The target is a bacterial peptidyl-prolyl cis-trans isomerase, an enzyme that speeds rotation of the peptide bond preceding proline. The site is an aromatic pocket rimmed by loops, and the binder is a nanobody. All structures and binding effects here are computed, and none is measured.

Target sequence: MVTTDSGLQYQDSECGQGPEAASGDLVTVHYTGKLENGETFDSSVGGEPFTFPLGVGQAIPGWDEGVQGMSVGGKRTLTIPPELGYGVAGSPPVIPRNATLIFDIEVFEIQPG

Starting nanobody: EVQLVESGGGLVQPGGSLRLSCAASGFTFSQYFMSWVRQAPGKGLEWVATISRNSVYIDYVDSVKGRFTISRDNAKKSLYLQMNSLRAEDTAVYYCAAVRAPPLRSAGEIVYRGQGTLVTVSS

Structure prediction before any mutation:
């Protein structure tokens, strides 16, 4: 378990191989998102993977920081405090107020930006 | 061309039931949370229900819990709202909405909304 200066926590369960994801890259992942109480609020597993541009502010700050450095085949669990997620206000109706979010992420593809 | 087309609205007596449908096209339906929102005459938009991409997360406004059931069929690109035990206060235009999903910063924002279907609950 690593805690960064921002308060993000992460733990790798699998290291990937090859180039690491960096800002500007298009990263394709499967993920499962859970609330702190263990309830799953979303998952891409069993469907289409999710592709996003890393480090450009489209994803929440905890993702932009937490996916950096992952390689293809890597698996990481992010524990994202509210200030790196959706804050005290949350994002109703999809994310409740002051939510700590737990994401299990597996990287499938990295396309350099 | 993105389209969300609601159907199934109508006039119903209190205590009755209606099933709303929403047919989606022109976008990747399975990538969005879907919501029903409604607008009563002379009122603002009220969120009613939300369902996650794979239906593992479902939530409702308190006033409809136990009476309404949201569901989706990603293969048919369709969203549904089963409305039971209808009350006069449920009278509104009901809109199907595609909503940005986590982990996007804009999660919760309506990206696409249909033209709505009118539900009138009157004795």
């Amino acid at each position: 378990m690593v805690t960064t200066d921002s308060g993000l926590q992460y733990q790798d369960s699998e290291c990937g191989q090859g180039p690491e994801a960096a800002s500007g890259d298009l990263v394709t992942v499967h993920y499962t998102g859970k609330l702190e109480n263990g309830e799953t609020f979303d998952s891409s597993v069993g469907g289409e993977p999710f592709t996003f541009p890393l480090g450009v502010g489209q994803a929440i700050p905890g993702w932009d920081e937490g996916v950096q450095g992952m390689s293809v085949g890597g698996k990481r669990t992010l524990t994202i405090p509210p200030e790196l997620g959706y804050g005290v206000a949350g994002s109703p109706p999809v994310i409740p107020r002051n939510a700590t979010l737990i994401f299990d992420i597996e990287v499938f593809e990295i396309q350099p930006g | 061309e993105v389209q969300l087309v609601e159907s199934g609205g109508g006039l119903v007596q209190p205590g009755g039931s209606l099933r709303l449908s929403c047919a989606a096209s022109g976008f990747t339906f399975s990538q969005y949370f879907m919501s029903w929102v409604r607008q009563a005459p002379g009122k603002g938009l009220e969120w009613v229900a939300t369902i996650s991409r794979n239906s593992v997360y479902i939530d409702y406004v308190d006033s409809v819990k136990g009476r309404f059931t949201i569901s989706r069929d990603n293969a048919k690109k369709s969203l549904y709202l089963q409305m039971n035990s209808l009350r006069a206060e449920d009278t509104a235009v009901y809109y199907c909405a595609a909503v940005r999903a986590p982990p996007l910063r804009s999660a919760g924002e309506i990206v696409y909304r249909g033209q709505g279907t009118l539900v009138t609950v009157s004795s």

Numbering is sequential along each chain rather than by an antibody scheme. At the start, the binder's CDR3 loop places P103 among target Y31, F50, I60, W63 and F103, while CDR2 meets target F41, D42, S43, P93 and V94. Each design makes replacements in the best design so far.

What happens with T50Y and Y57F in CDR2?

Prediction: The pair is neutral, so the starting design stays. Binder Y50 adds a hydrogen bond to the backbone of target P93 and reaches V94, while binder F57 keeps target F41 but loses V94. Gain and loss may cancel.

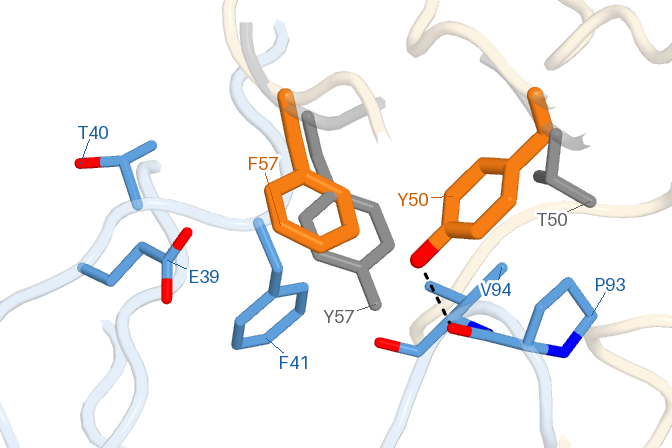
Y57F and T50Y near target F41, P93 and V94, with old side chains gray, new ones orange and target residues blue. In every panel, a dashed line is a polar contact in that particular model; the description keeps to bonds found in a majority of the models.

How do V56Y and Y57F in CDR2 fare with G108N in CDR3?

Prediction: This design ranks higher and is carried forward. Binder V56 and G108 only graze the target, whereas Y56 rests against target T40 and S43, and binder N108 hydrogen-bonds to the target's P92 backbone. Binder F57 adds target P93. Larger side chains plausibly cover the rim better, though the credit cannot be divided.

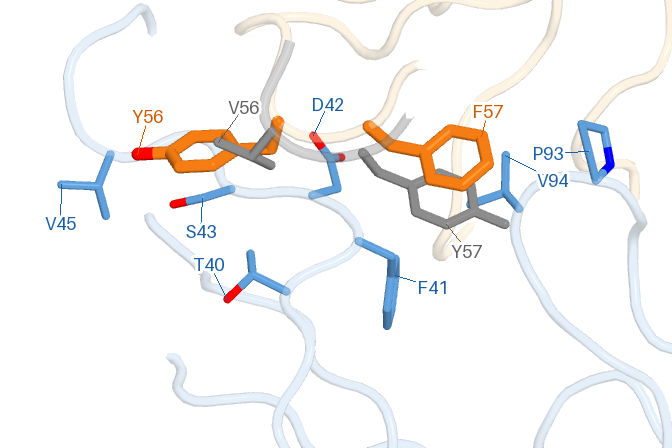
Y57F and V56Y beside target T40, F41, S43, P93 and V94.

What about T50Y and I58T in CDR2, with V99T in CDR3?

Prediction: The modelled interface deteriorates. Binder Y50 lies against target P93 and V94, but binder F57 loses both, suggesting competition for that surface. Binder positions 58 and 99 make no lasting target contact before or after.

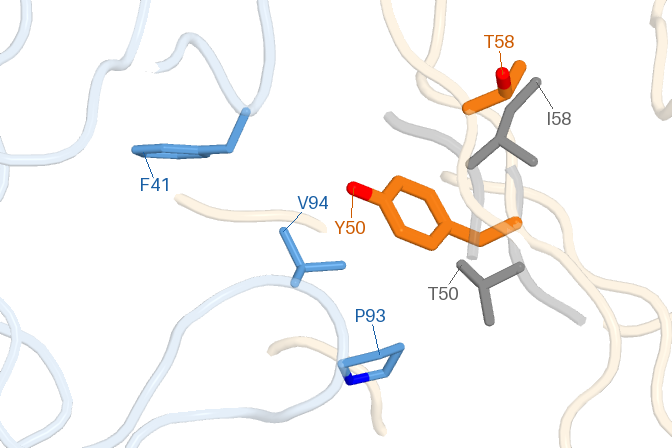
T50Y and I58T with target F41, P93 and V94.

What do P102W and P103M do in the middle of CDR3?

Prediction: They are expected to hurt badly. The prolines fit against the pocket's aromatic rings, with backbone hydrogen bonds to target Y31, I60 and Y86. Without them, the binder cannot be placed reliably. Extra bulk or lost loop rigidity could be responsible.

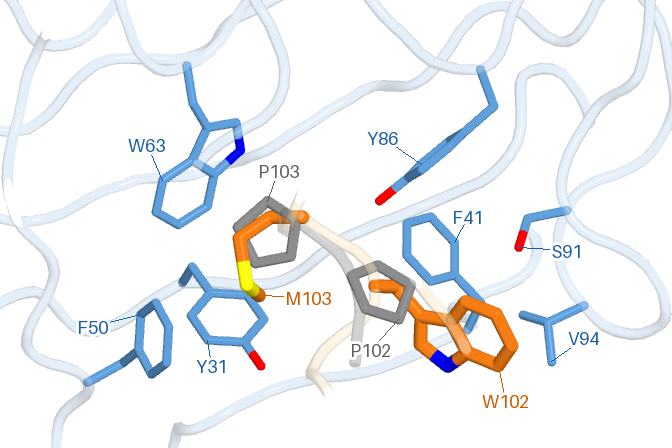
P103M and P102W with target Y31, F41, F50, W63 and Y86.

How does a design with F33M, F57L and A107K, one in each CDR, compare?

Prediction: It ranks far lower. Previously, binder F33 touches target D42 and V94, binder F57 covers target F41, P93 and V94, and binder A107 meets target Y86. The new complex is too uncertain to show which replacement matters.

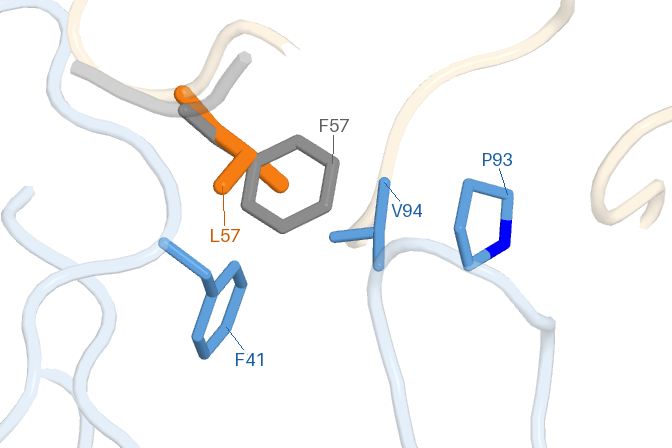
F57L with target F41, P93 and V94.

What if T50Y is paired with A101G in CDR3?

Prediction: The modelled interface improves, making this the best design so far. Binder Y50 settles against target P93, which the threonine only brushes. Binder G101, like the alanine, has no steady target contact, but its neighbor R100 gains a hydrogen bond to the target's Q58 backbone, and binder P102 regains target V94. Glycine may let the loop adjust, although its effect is not isolated.

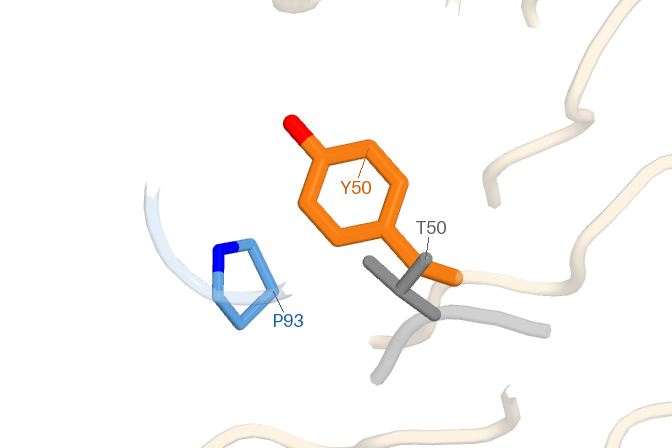
T50Y beside target P93.

What follows from N54T and F57D in CDR2, plus N108F in CDR3?

Prediction: The design is inferior by the score. Binder D57 touches target F41 instead of P93 and V94, putting a charge beside nonpolar surface, which is probably costly. Binder T54 and F108 lose the asparagines' hydrogen bonds to the target backbone at S44 and P92, respectively.

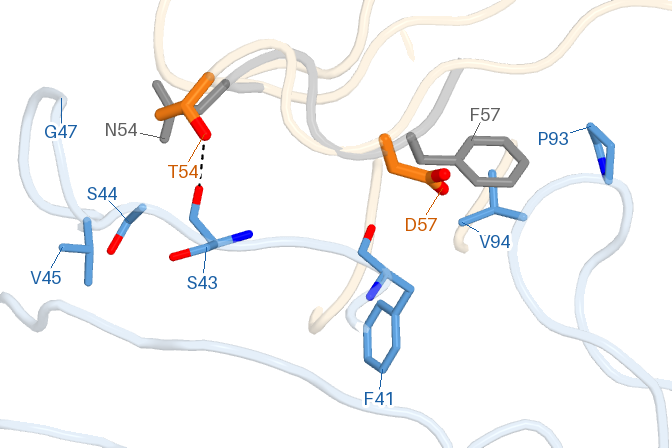
N54T and F57D near target F41, S43, S44, P93 and V94.

How do F57V in CDR2 and P102L and A107I in CDR3 work together?

Prediction: They are strongly deleterious. Binder V57 trades target P93 and V94 for F41 and D42, and binder I107 meets target S91 instead of Y86. Binder L102 keeps the proline's partners, though similar contacts need not mean an equally good fit.

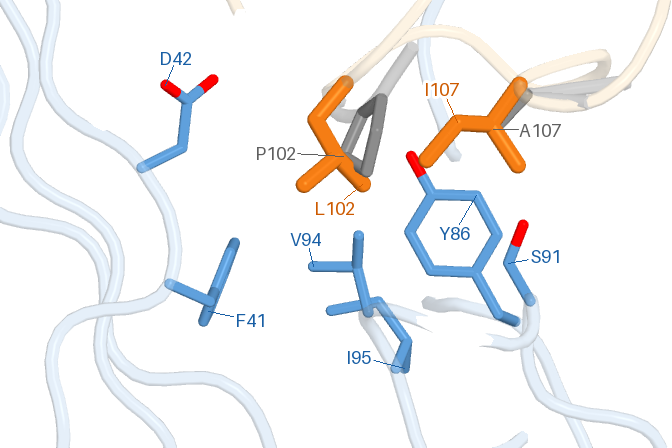
P102L and A107I among target F41, Y86, S91, V94 and I95.

What is the effect of Y50M, F57L and N108D?

Prediction: The ranking hardly moves, and they are not kept. Binder M50 and L57 both touch target V94 but give up P93, while binder D108 loses the hydrogen bonds to target S91 and P92. Other sizeable hydrophobic side chains seem able to stand in for the rings.

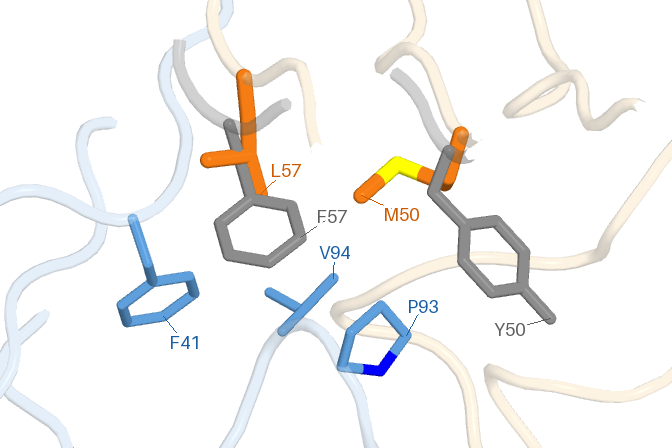
F57L and Y50M beside target F41, P93 and V94.

Where does a design with F57W in CDR2 and L104E and A107Y in CDR3 rank?

Prediction: It ranks lower. Binder W57 retains target P93 and V94, binder E104 adds a hydrogen bond to target Q58, and binder Y107 spreads onto target G90 and S91. These gains may be outweighed by placing a carboxylate against target F50, or by losing binder R100's bond to target Q58.

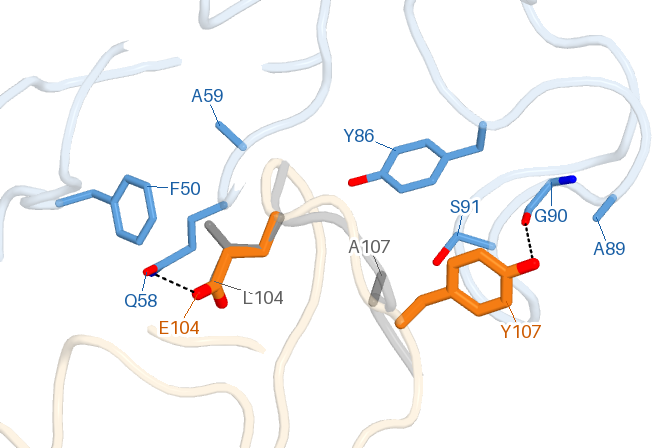
L104E and A107Y near target F50, Q58, Y86, G90 and S91.

What does R105I in CDR3 do alone?

Prediction: It is neutral, and arginine stays. Isoleucine loses the hydrogen bonds to target G57 and A59, but still touches I60 and keeps the backbone-to-backbone bond with Q58. A positive charge appears dispensable here.

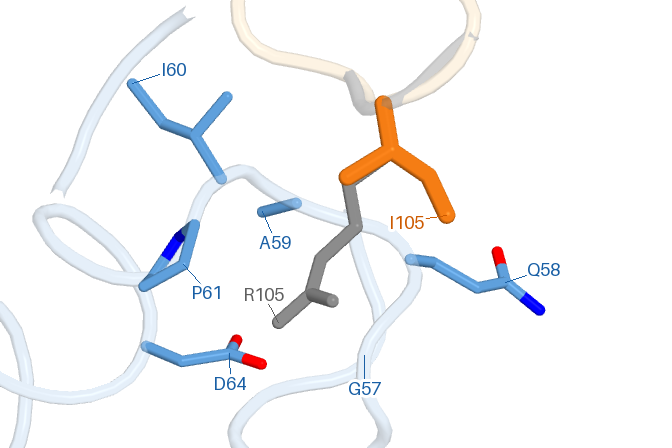
R105I beside target G57, Q58, A59, I60 and P61.

And V99T by itself?

Prediction: The design ranks about level and is set aside. Neither side chain at this early CDR3 position steadily touches the target. Binder R100 loses its bond to target Q58, suggesting that this bond alone counts for little.

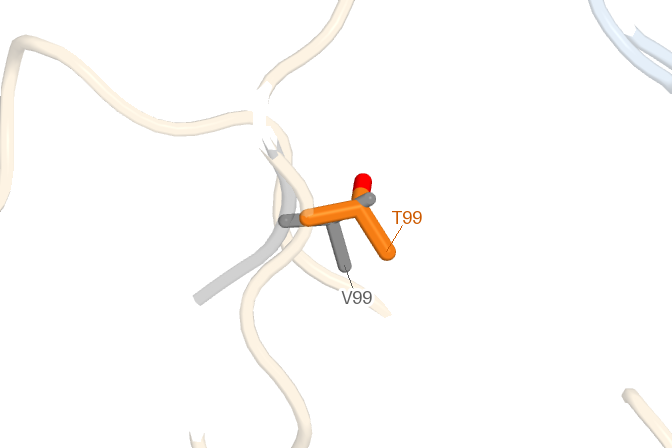
V99T, with no target residue close enough to draw.

What comes of T28H in CDR1 with D59S in CDR2?

Prediction: They are expected neither to help nor to hurt, and are not retained. Binder position 28 stays out of contact. Binder S59 loses the aspartate's contact with target P93, perhaps offset by gains elsewhere.

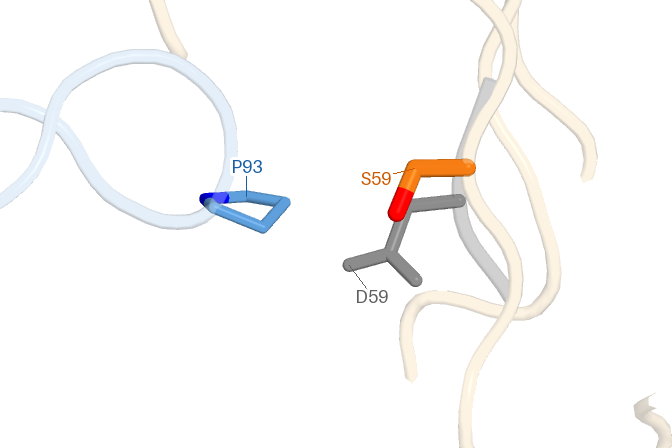
D59S near target P93.

How does P102I in CDR3 fare alone?

Prediction: The design is far superior by the score and becomes the best design so far. Binder I102 lies against target Y86, V94 and I95, as proline does, but leaves F41. Binder Y56 picks up that target ring, and binder S52 hydrogen-bonds to target D42, which loses its salt bridge with binder R53. The contacts do not readily explain so large a gain; isoleucine may fit this hydrophobic wall better or free the backbone to settle.

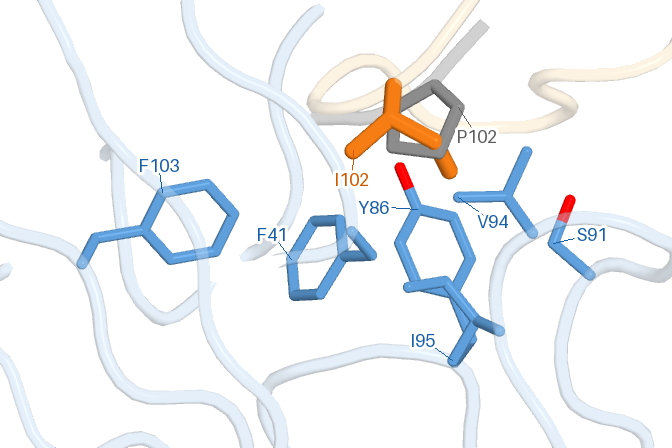
P102I among target F41, Y86, V94 and I95.

What about I102F at the same position?

Prediction: The modelled interface deteriorates sharply. The ring keeps isoleucine's partners and adds target F41 and S91, yet binder Y50 loses target P93 and binder S52 loses its bond to target D42. The larger side chain may shift CDR2 out of place.

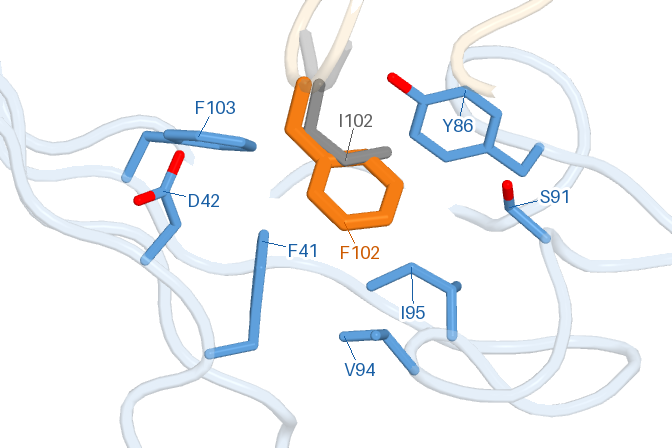
I102F among target F41, Y86, S91, V94 and I95.

What happens with Y56N in CDR2 and R105S in CDR3?

Prediction: The pair is expected to hurt greatly. Binder N56 exchanges tyrosine's broad contact along target T40 to S43 for a hydrogen bond to the S43 backbone. Binder S105 keeps only the backbone bond with target Q58. Lost packing at either position could explain the drop.

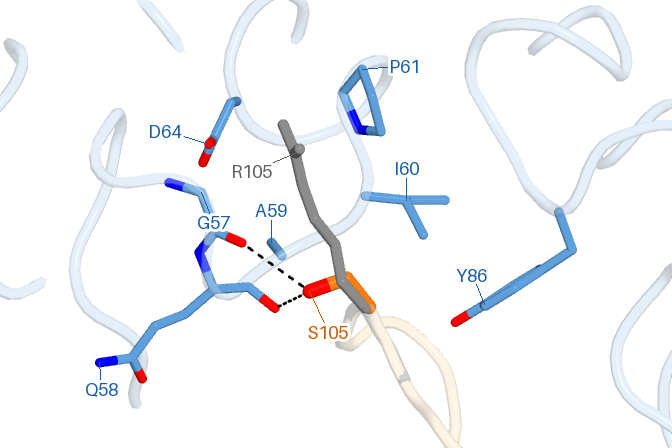
R105S beside target G57, Q58, A59, I60 and P61.

The best design overall carries T50Y, V56Y, Y57F, A101G, P102I and G108N. It ranks far higher than the start, and its interface is predicted with confidence.

Final sequence: EVQLVESGGGLVQPGGSLRLSCAASGFTFSQYFMSWVRQAPGKGLEWVAYISRNSYFIDYVDSVKGRFTISRDNAKKSLYLQMNSLRAEDTAVYYCAAVRGIPLRSANEIVYRGQGTLVTVSS

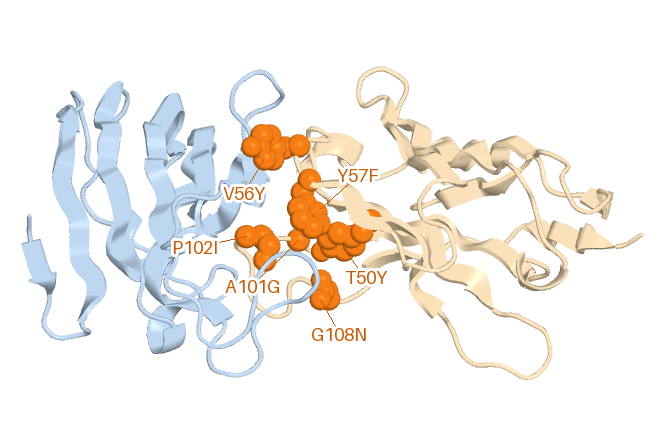
The final complex, with the target pale blue, the binder pale orange and side chains that differ from the start as orange spheres.

The predictions favor a binder that seats P103 against target F50, W63 and F103, with the CDR3 backbone hydrogen-bonded to target Q58, I60 and Y86. The clearest preference is for isoleucine at binder position 102, well ahead of proline or phenylalanine. Binder position 105 accepts arginine or isoleucine, both large enough to reach target I60.

Evidence from combined replacements is less certain. It favors binder Y56 along target T40 to S43, and sizeable hydrophobic side chains at binder positions 50 and 57 near target P93 and V94. In CDR3, it supports flexible G101, nonpolar L104, small A107 and polar N108. The predictions argue against bulky replacement of binder positions 102 and 103 together, acids at 57 or 104, large side chains at 107, and shrinking 56 and 105 together.